Engineer: The target is a plasmid stabilization protein from Mesorhizobium, and the binder is an 88-residue minibinder.

Target sequence: MSYRVFFSRSAEEDFLSIIDFIAADNPARAFSFVDDLQRRVVELLAAFPKSGRSYGSFRYTVFGNYVVAYDIDETSKAVYVLLVSEGHRLWREVLDGRT

Starting binder: EDEDDDFEVLANGEEYAEKFIKDLKNDNDSEHVIFFAEAHFDLDDFSKEDILKLLGLVLGDKAKERFSSDPELLKKLKKALRKAKKRQ

In silico complex, binder last:
């Protein structure tokens, strides 16, 4: 029994920003990298939603240099991805502003 | 300016994973090792099978194979996870 994973509009925009950043040097790798990252995020959070570290009422996990912050709705068995950011950025402040 | 982000790690997940593994092998508590371990220290409580599955998802399939085939590497990972847990 696994969780369903959803991405907020802001999180989808985060993925587009990552594509733009990588595409400056390698457009083909940009799409394949983000597509693979998004698929791995879905698979991880569907199987291990509680493997991320708590941050207030949210959780986060990391994929390489990227932080993925999310919320779990236990009633609906859903995970909502709220932010995807490089880990050295002030992602906690950005996340707080979105919520 | 000597941070790992100054390398082309962001665009190449395999290069990130290789640097992560190298740092673990050398017992180097680099920014990458600490960053991973602080986000995932509860992973130490998971079965070996689940740890390896998660590693494949977060670091890539080549990294998963490296951890699967090298017990010393997995042991060093668990050491880093325990150190991060104690810091909490």
């Amino acid at each position: 029994m696994s969780y369903r994973v959803f991405f907020s509009r802001s999180a989808e925009e985060d993925f587009l920003s990552i594509i733009d950043f990588i595409a400056a040097d390698n457009p083909a790798r940009a799409f394949s990298f983000v597509d693979d990252l998004q698929r791995r995020v879905v698979e991880l959070l569907a199987a291990f939603p509680k493997s991320g570290r708590s941050y207030g009422s949210f959780r986060y996990t990391v994929f390489g240099n990227y932080v993925v912050a999310y919320d779990i709705d236990e009633t609906s068995k859903a995970v909502y991805v709220l932010l995807v950011s490089e880990g050295h950025r002030l992602w906690r402040e950005v996340l707080d502003g979105r919520t | 300016e000597d941070e790992d982000d100054d390398f082309e790690v962001l665009a190449n997940g395999e290069e990130y994973a290789e640097k992560f593994i190298k740092d673990l092998k050398n017992d180097n508590d680099s920014e990458h090792v600490i960053f991973f371990a602080e986000a995932h220290f509860d992973l130490d409580d998971f079965s070996k099978e689940d740890i390896l599955k998660l590693l494949g998802l977060v670091l890539g399939d080549k990294a998963k194979e490296r951890f699967s085939s090298d017990p010393e590497l997995l042991k060093k990972l668990k050491k880093a996870l325990r150190k991060a847990k104690k810091r909490q």

Where does the binder sit?

Analyst: Across a site made of helices, strands and loops. All structures and binding outcomes here are computed, not measured. Binder helix 2 places F35, A39 and H40 against the strand carrying target V62. Binder F46 and helix 3 cover target F48 and L44, while binder Y16 lies on target G64 and N65.

Engineer: What is the expected binding outcome of D50N with Q88E, relative to the start?

Analyst: Likely impaired. Binder position 50 still rests on target F48, and position 88 trades a hydrogen bond to target R53 for a salt bridge. Elsewhere, contact with target H88 and a hydrogen bond to target R40 disappear, which may outweigh the new charge pair. The start remains the running best.

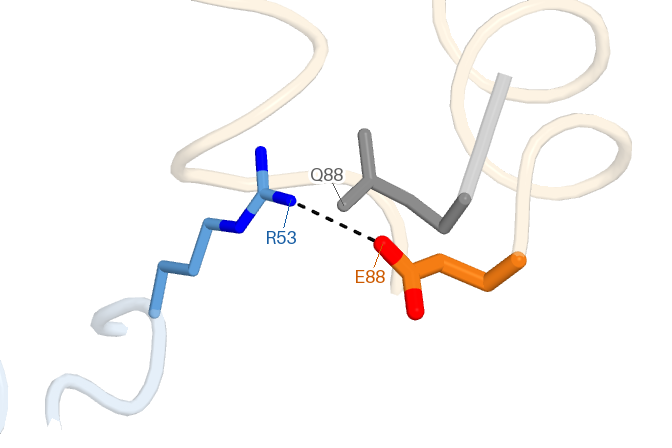
Q88E beside target R53, with the old side chain gray, the new one orange and the target residue blue. Throughout, dashed lines are the polar contacts of just the one model drawn; the text goes by what most predictions agree on, which may be fewer bonds.

Engineer: Does the variant with D5H and D50H bind less well than the running best?

Analyst: Yes, far less well in the prediction. Binder D5 has no steady partner beforehand, while D50 touches target F48. The variant cannot be placed reliably, so its contacts offer no explanation.

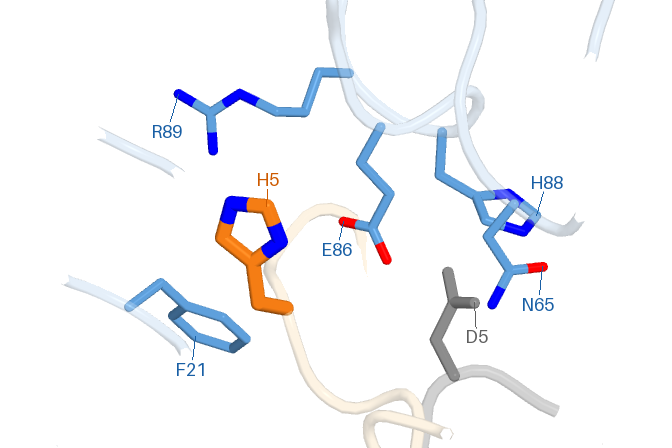
D5H, overlaid on the earlier pose, with target F21, N65, E86, H88 and R89.

Engineer: In what direction, if any, would H40Q, D50L and L57R move binding?

Analyst: Sharply downward, by prediction, with no dependable pose. Binder H40 normally hydrogen-bonds to target T61, D50 meets target F48, and L57 lies against target E43 and L44. Arginine may suit that leucine contact poorly, but three interface positions change together.

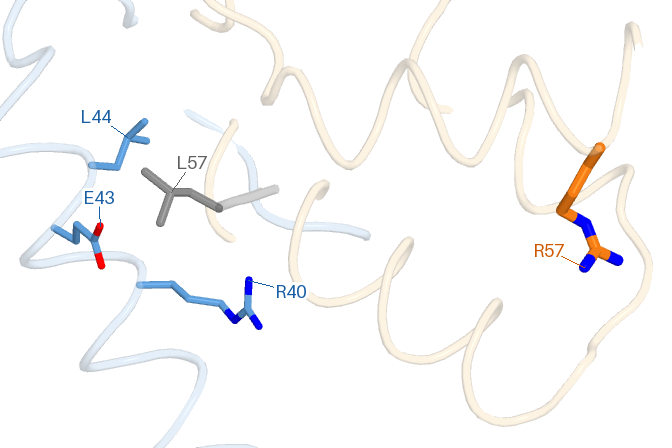
L57R, overlaid on the earlier pose, with target R40, E43 and L44.

Engineer: Where does A11M with D61N stand relative to the running best?

Analyst: Ahead in predicted binding, so both mutations carry forward. Binder A11 grazes target I22 and R29, whereas M11 grazes target F33. Binder position 61 has no steady contact either way. Such light contacts do not explain the gain.

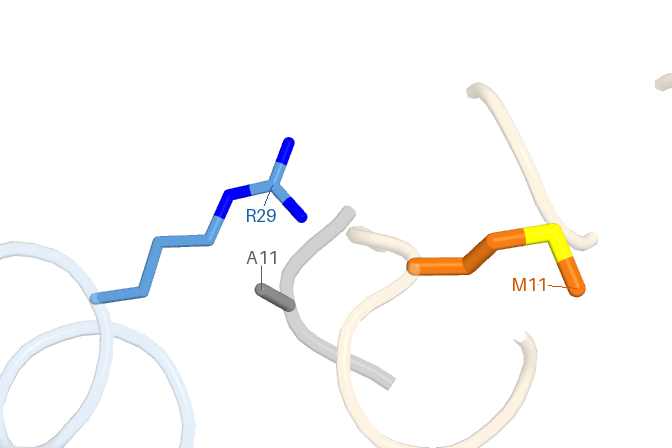
A11M near target R29, with the old binder overlaid on the new pose.

Engineer: Does the variant with V9P and G13F show enhanced affinity?

Analyst: Yes, predicted affinity is greatly enhanced, and this becomes the running best. Binder G13 has no steady contact, but F13 reaches target F33, R40, F63 and G64. Its ring plausibly fills a partly aromatic patch that glycine leaves bare. Binder P9 keeps valine's contacts with target F21 and I22 and exchanges Y66 for D25, while binder L10 and M11 gain backbone hydrogen bonds. Either mutation could contribute.

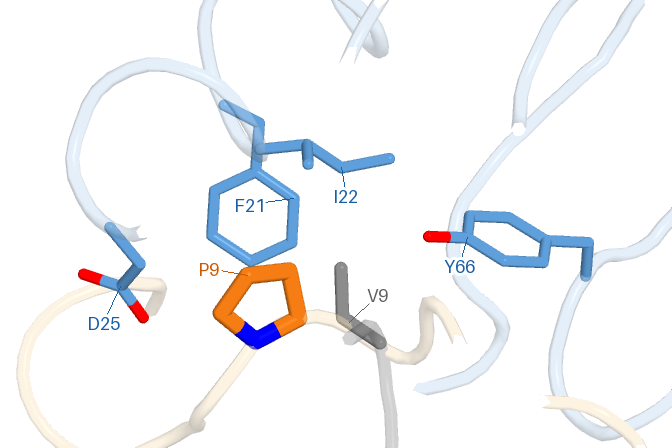
V9P with target F21, I22, D25 and Y66.

Engineer: Which better describes E38D with D50L: a stronger binder than the running best, or a weaker one?

Analyst: A much weaker one, as modelled. Beforehand, binder E38 only brushes target R53 and Y60, and D50 touches target F48. Afterward the placement is uncertain, so shortening one acid cannot be separated from removing the other.

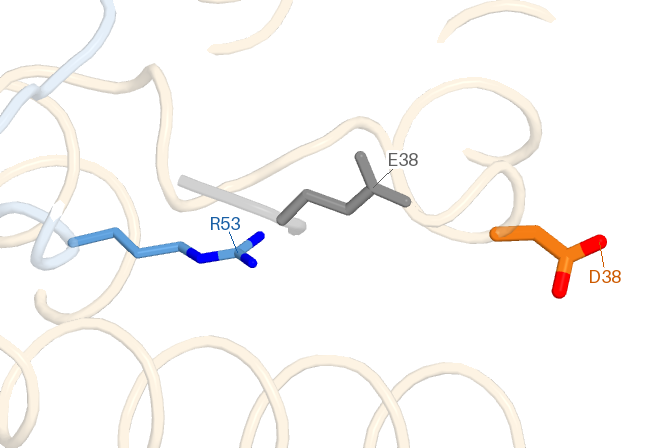
E38D, overlaid on the earlier pose, with target R53.

Engineer: What outcome is expected from F7V, D42P and L54I?

Analyst: Likely improved binding, and all three carry forward. Binder L54 touches target L44, while I54 also reaches F48 and S51, suggesting that its branching fits better. Binder P42 gains contact with target R53, and V7 gives up phenylalanine's contact with target H88. The backbone bonds from binder L10 and M11 also go. The credit belongs to the combination.

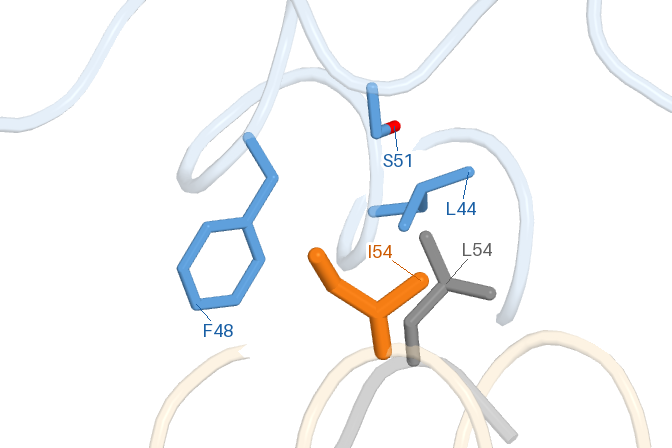
L54I with target L44, F48 and S51.

Engineer: Does the variant with Y16R, F35Q and V58H bind less well?

Analyst: Yes, it is predicted to bind far less well. Binder F35 covers target V62, N65, V67 and G87, whereas Q35 holds none of them. Binder R16 hydrogen-bonds to target N65, and H58 to target T61 and V62, but the pose shifts and binder F13 loses target F33, D36 and L37. The new polar bonds apparently cannot replace the lost hydrophobic packing.

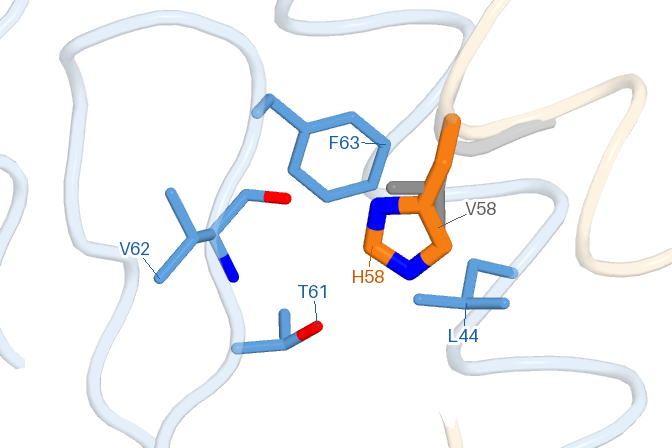
V58H with target L44, T61, V62 and F63.

Engineer: Which way, if any, would A39L, L43W and F46Y move binding?

Analyst: Steeply downward in the prediction. Binder A39 lies close enough to target R53 for a hydrogen bond between backbones. L39 loses that bond and the contact with target T61, perhaps because its bulk holds the helix away. Binder position 43 also loses target S51, and position 46 loses target K50.

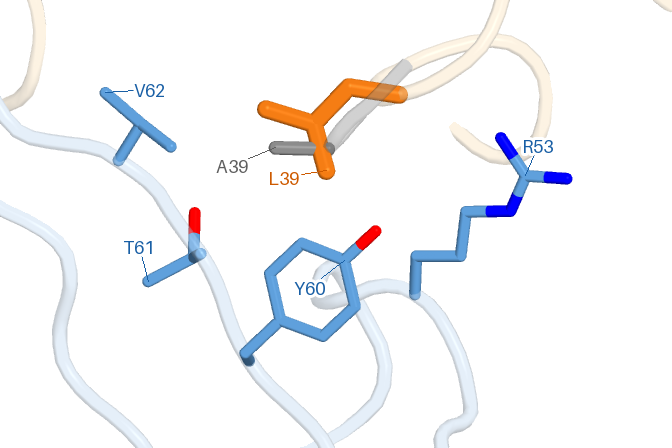
A39L with target R53, Y60, T61 and V62.

Engineer: Where does F35Y with V58Y stand against the running best?

Analyst: Far behind in computed binding. Binder Y35 loses target V67, possibly because a hydroxyl suits that nonpolar spot poorly. Binder Y58 exchanges target L44 for V62 and F63 and adds hydrogen bonds, but binder F46 comes off target F48 and K50.

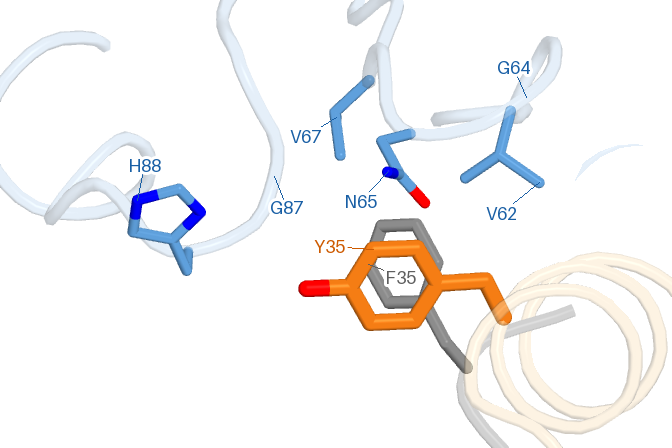
F35Y with target V62, G64, N65, V67, G87 and H88.

Engineer: Do F13N and L59Q enhance affinity?

Analyst: No, expected affinity is greatly diminished. Binder F13 spans target F33, D36, L37, R40, F63 and G64, while L59 only skims target R40. No reliable pose emerges for the variant. Losing the ring is the likelier cause, though it is not isolated.

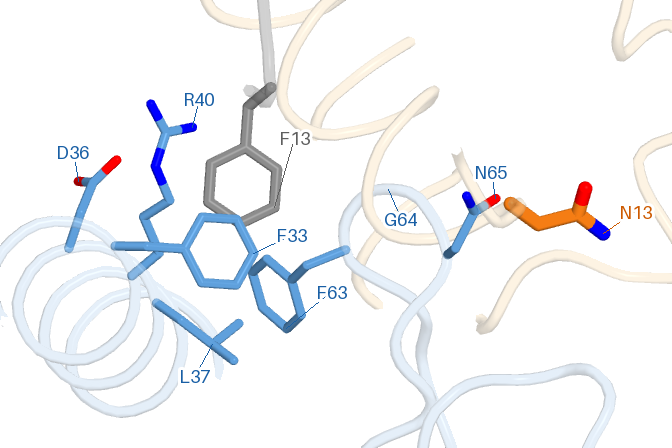
F13N, overlaid on the earlier pose, with target residues including F33, L37, R40 and F63.

Engineer: Is the variant with F35Y, F41W and D50N a stronger binder or a weaker one?

Analyst: A weaker one, by prediction. Binder Y35 keeps target V67 this time but loses N65, so losing V67 is no general explanation for tyrosine here. Binder W41 and N50 retain target R53 and F48 respectively. Contacts come and go elsewhere, leaving the cause unclear.

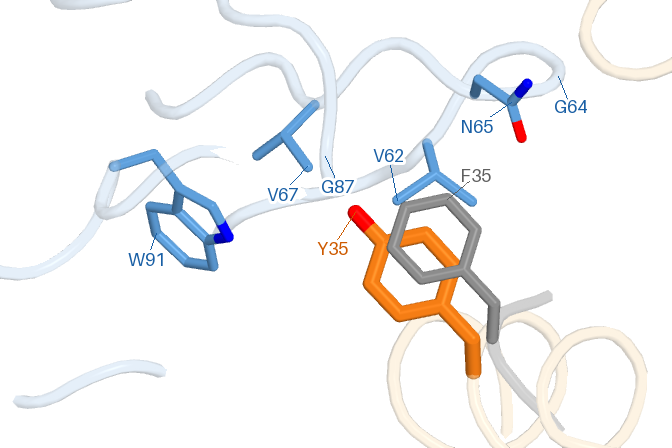
F35Y with target V62, G64, N65, V67, G87 and W91.

Engineer: What is the expected outcome of A39L, F46M and L57F?

Analyst: Likely impaired, and severely. Binder L39 keeps its strand contacts but again lacks the backbone bond to target R53. Binder M46 holds target F48 but not K50 or S51, which the flat ring covers. Binder F57 adds target F48 and loses the backbone bond to target R40.

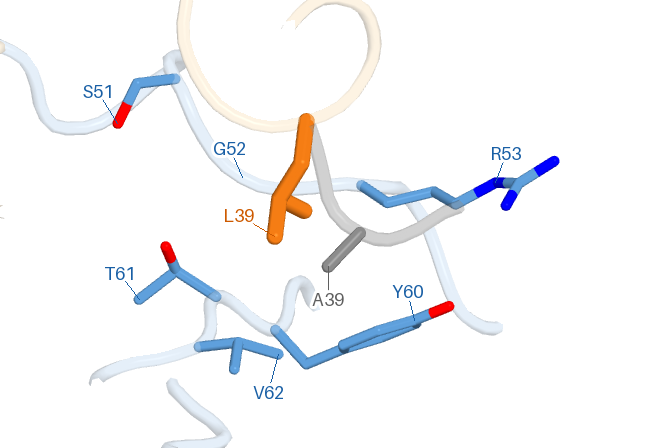
A39L with target S51, G52, R53, Y60, T61 and V62.

Engineer: Does A39G with H40N bind less well than the running best?

Analyst: Yes, far less well, as modelled. Binder G39 only brushes the surface that alanine fits against, and the backbone bond to target R53 goes. Binder N40 preserves the hydrogen bond to target T61 but loses V62. Both smaller residues seem to leave this strand underpacked.

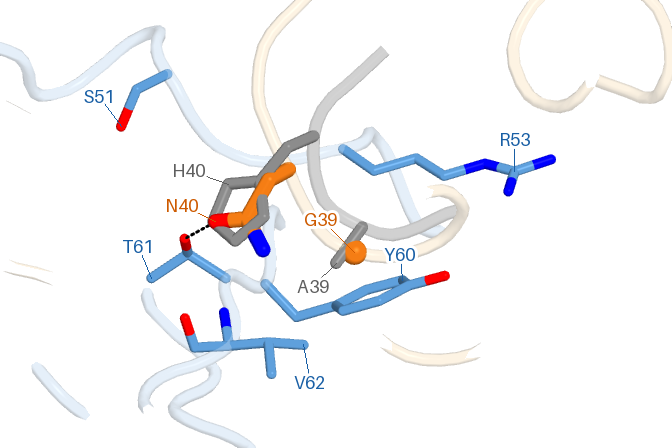
A39G and H40N with target S51, R53, Y60, T61 and V62.

Engineer: In what direction, if any, would F13E and A39L move binding?

Analyst: Far downward, by prediction. Binder E13 forms a salt bridge with target R40 but surrenders the ring's broad packing, probably a poor trade beside so many hydrophobic residues. Binder L39 again loses the bond to target R53, and binder F35 slips off target V62 and N65.

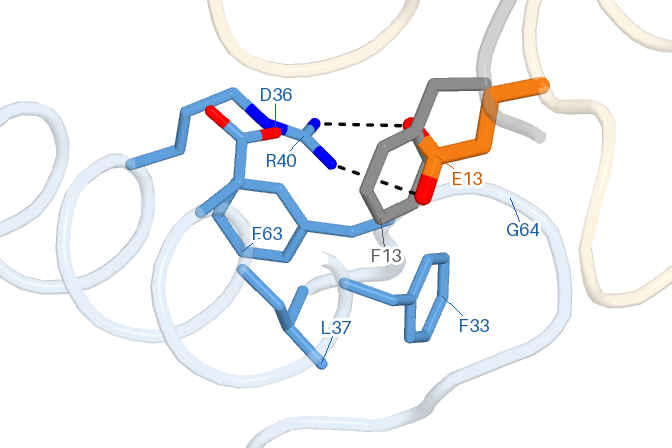
F13E with target F33, D36, L37, R40, F63 and G64.

Engineer: Where does V7I with P9S stand?

Analyst: About level in predicted binding, so the running best stays. Neither binder V7 nor P9 has a steady contact in that design. I7 grazes target F21, while S9 touches target E86 and makes a backbone hydrogen bond to target Y66. Extra contacts from this loop appear to add little.

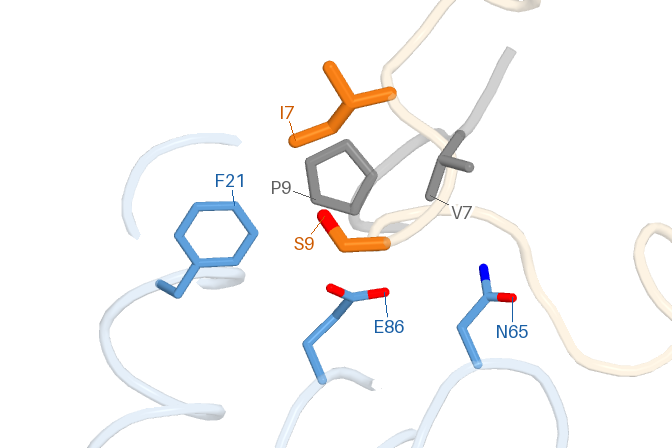
P9S and V7I with target F21, N65 and E86.

Engineer: Does E38K with A39L show enhanced affinity?

Analyst: No, computed affinity is much diminished. Binder K38 keeps its backbone bond to target R53, but L39 loses its own, along with target T61. That fits crowding by leucine, although a positive lysine near the target's arginine may also cost something.

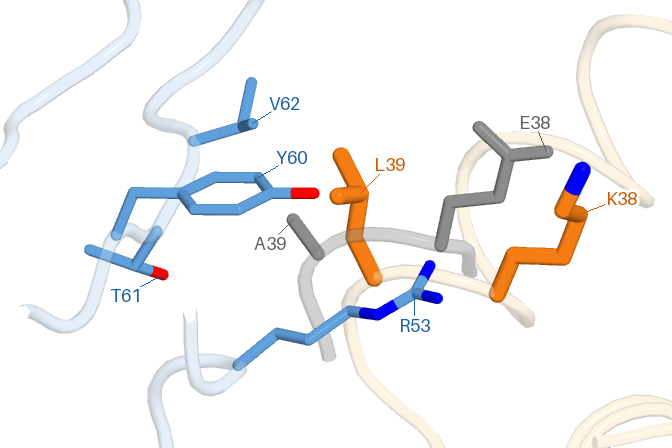
A39L and E38K with target R53, Y60, T61 and V62.

Engineer: Is the variant with F46G and D50L stronger or weaker than the running best?

Analyst: Much weaker, according to the prediction. Binder G46 loses the ring's contacts with target F48, K50 and S51, and nearby binder P42 and L43 lose theirs too. Binder L50 still touches target F48. Glycine may both uncover the patch and loosen the loop, though D50L could share the blame.

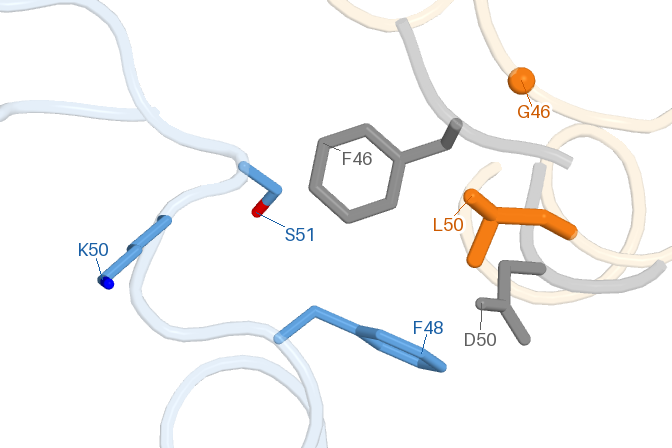
F46G and D50L with target F48, K50 and S51.

Engineer: Which design is best overall?

Analyst: The one carrying F7V, V9P, A11M, G13F, D42P, L54I and D61N. It is predicted to bind far better than the start, with a confidently modelled interface.

Final binder: EDEDDDVEPLMNFEEYAEKFIKDLKNDNDSEHVIFFAEAHFPLDDFSKEDILKILGLVLGNKAKERFSSDPELLKKLKKALRKAKKRQ

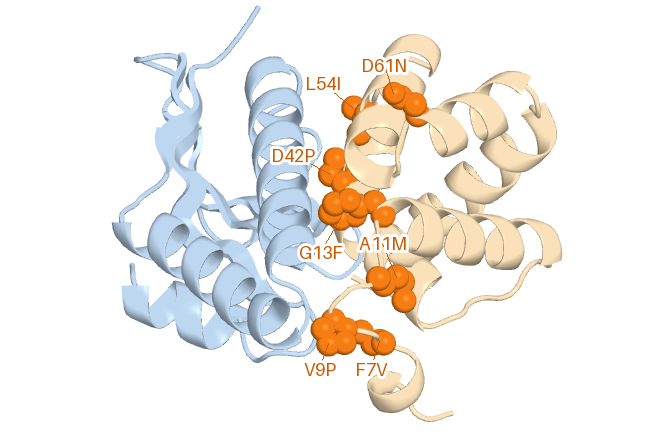
The final complex, with the target pale blue, the binder pale orange and side chains that differ from the start as orange spheres.

Engineer: What does this target want from a binder?

Analyst: The predictions favor phenylalanine at three binder positions: 13 against target F33, L37 and F63; 35 against target V62 and V67; and 46 against target F48, K50 and S51. They favor a small alanine at binder 39, allowing a backbone bond to target R53, and histidine at 40, which both bonds to target T61 and covers V62. Aliphatic binder I54, L57 and V58 suit the surface around target L44.

They disfavor variants with polar replacements at binder 13 or 35, leucine or glycine at 39, or rings at 58. Every variant replacing binder F46 or D50 also falls behind, though contacts do not explain the preference for D50. Because the mutations come in groups, each positional preference is an inference. Overall, the predictions favor preserving close packing over trading it for a new hydrogen bond or salt bridge.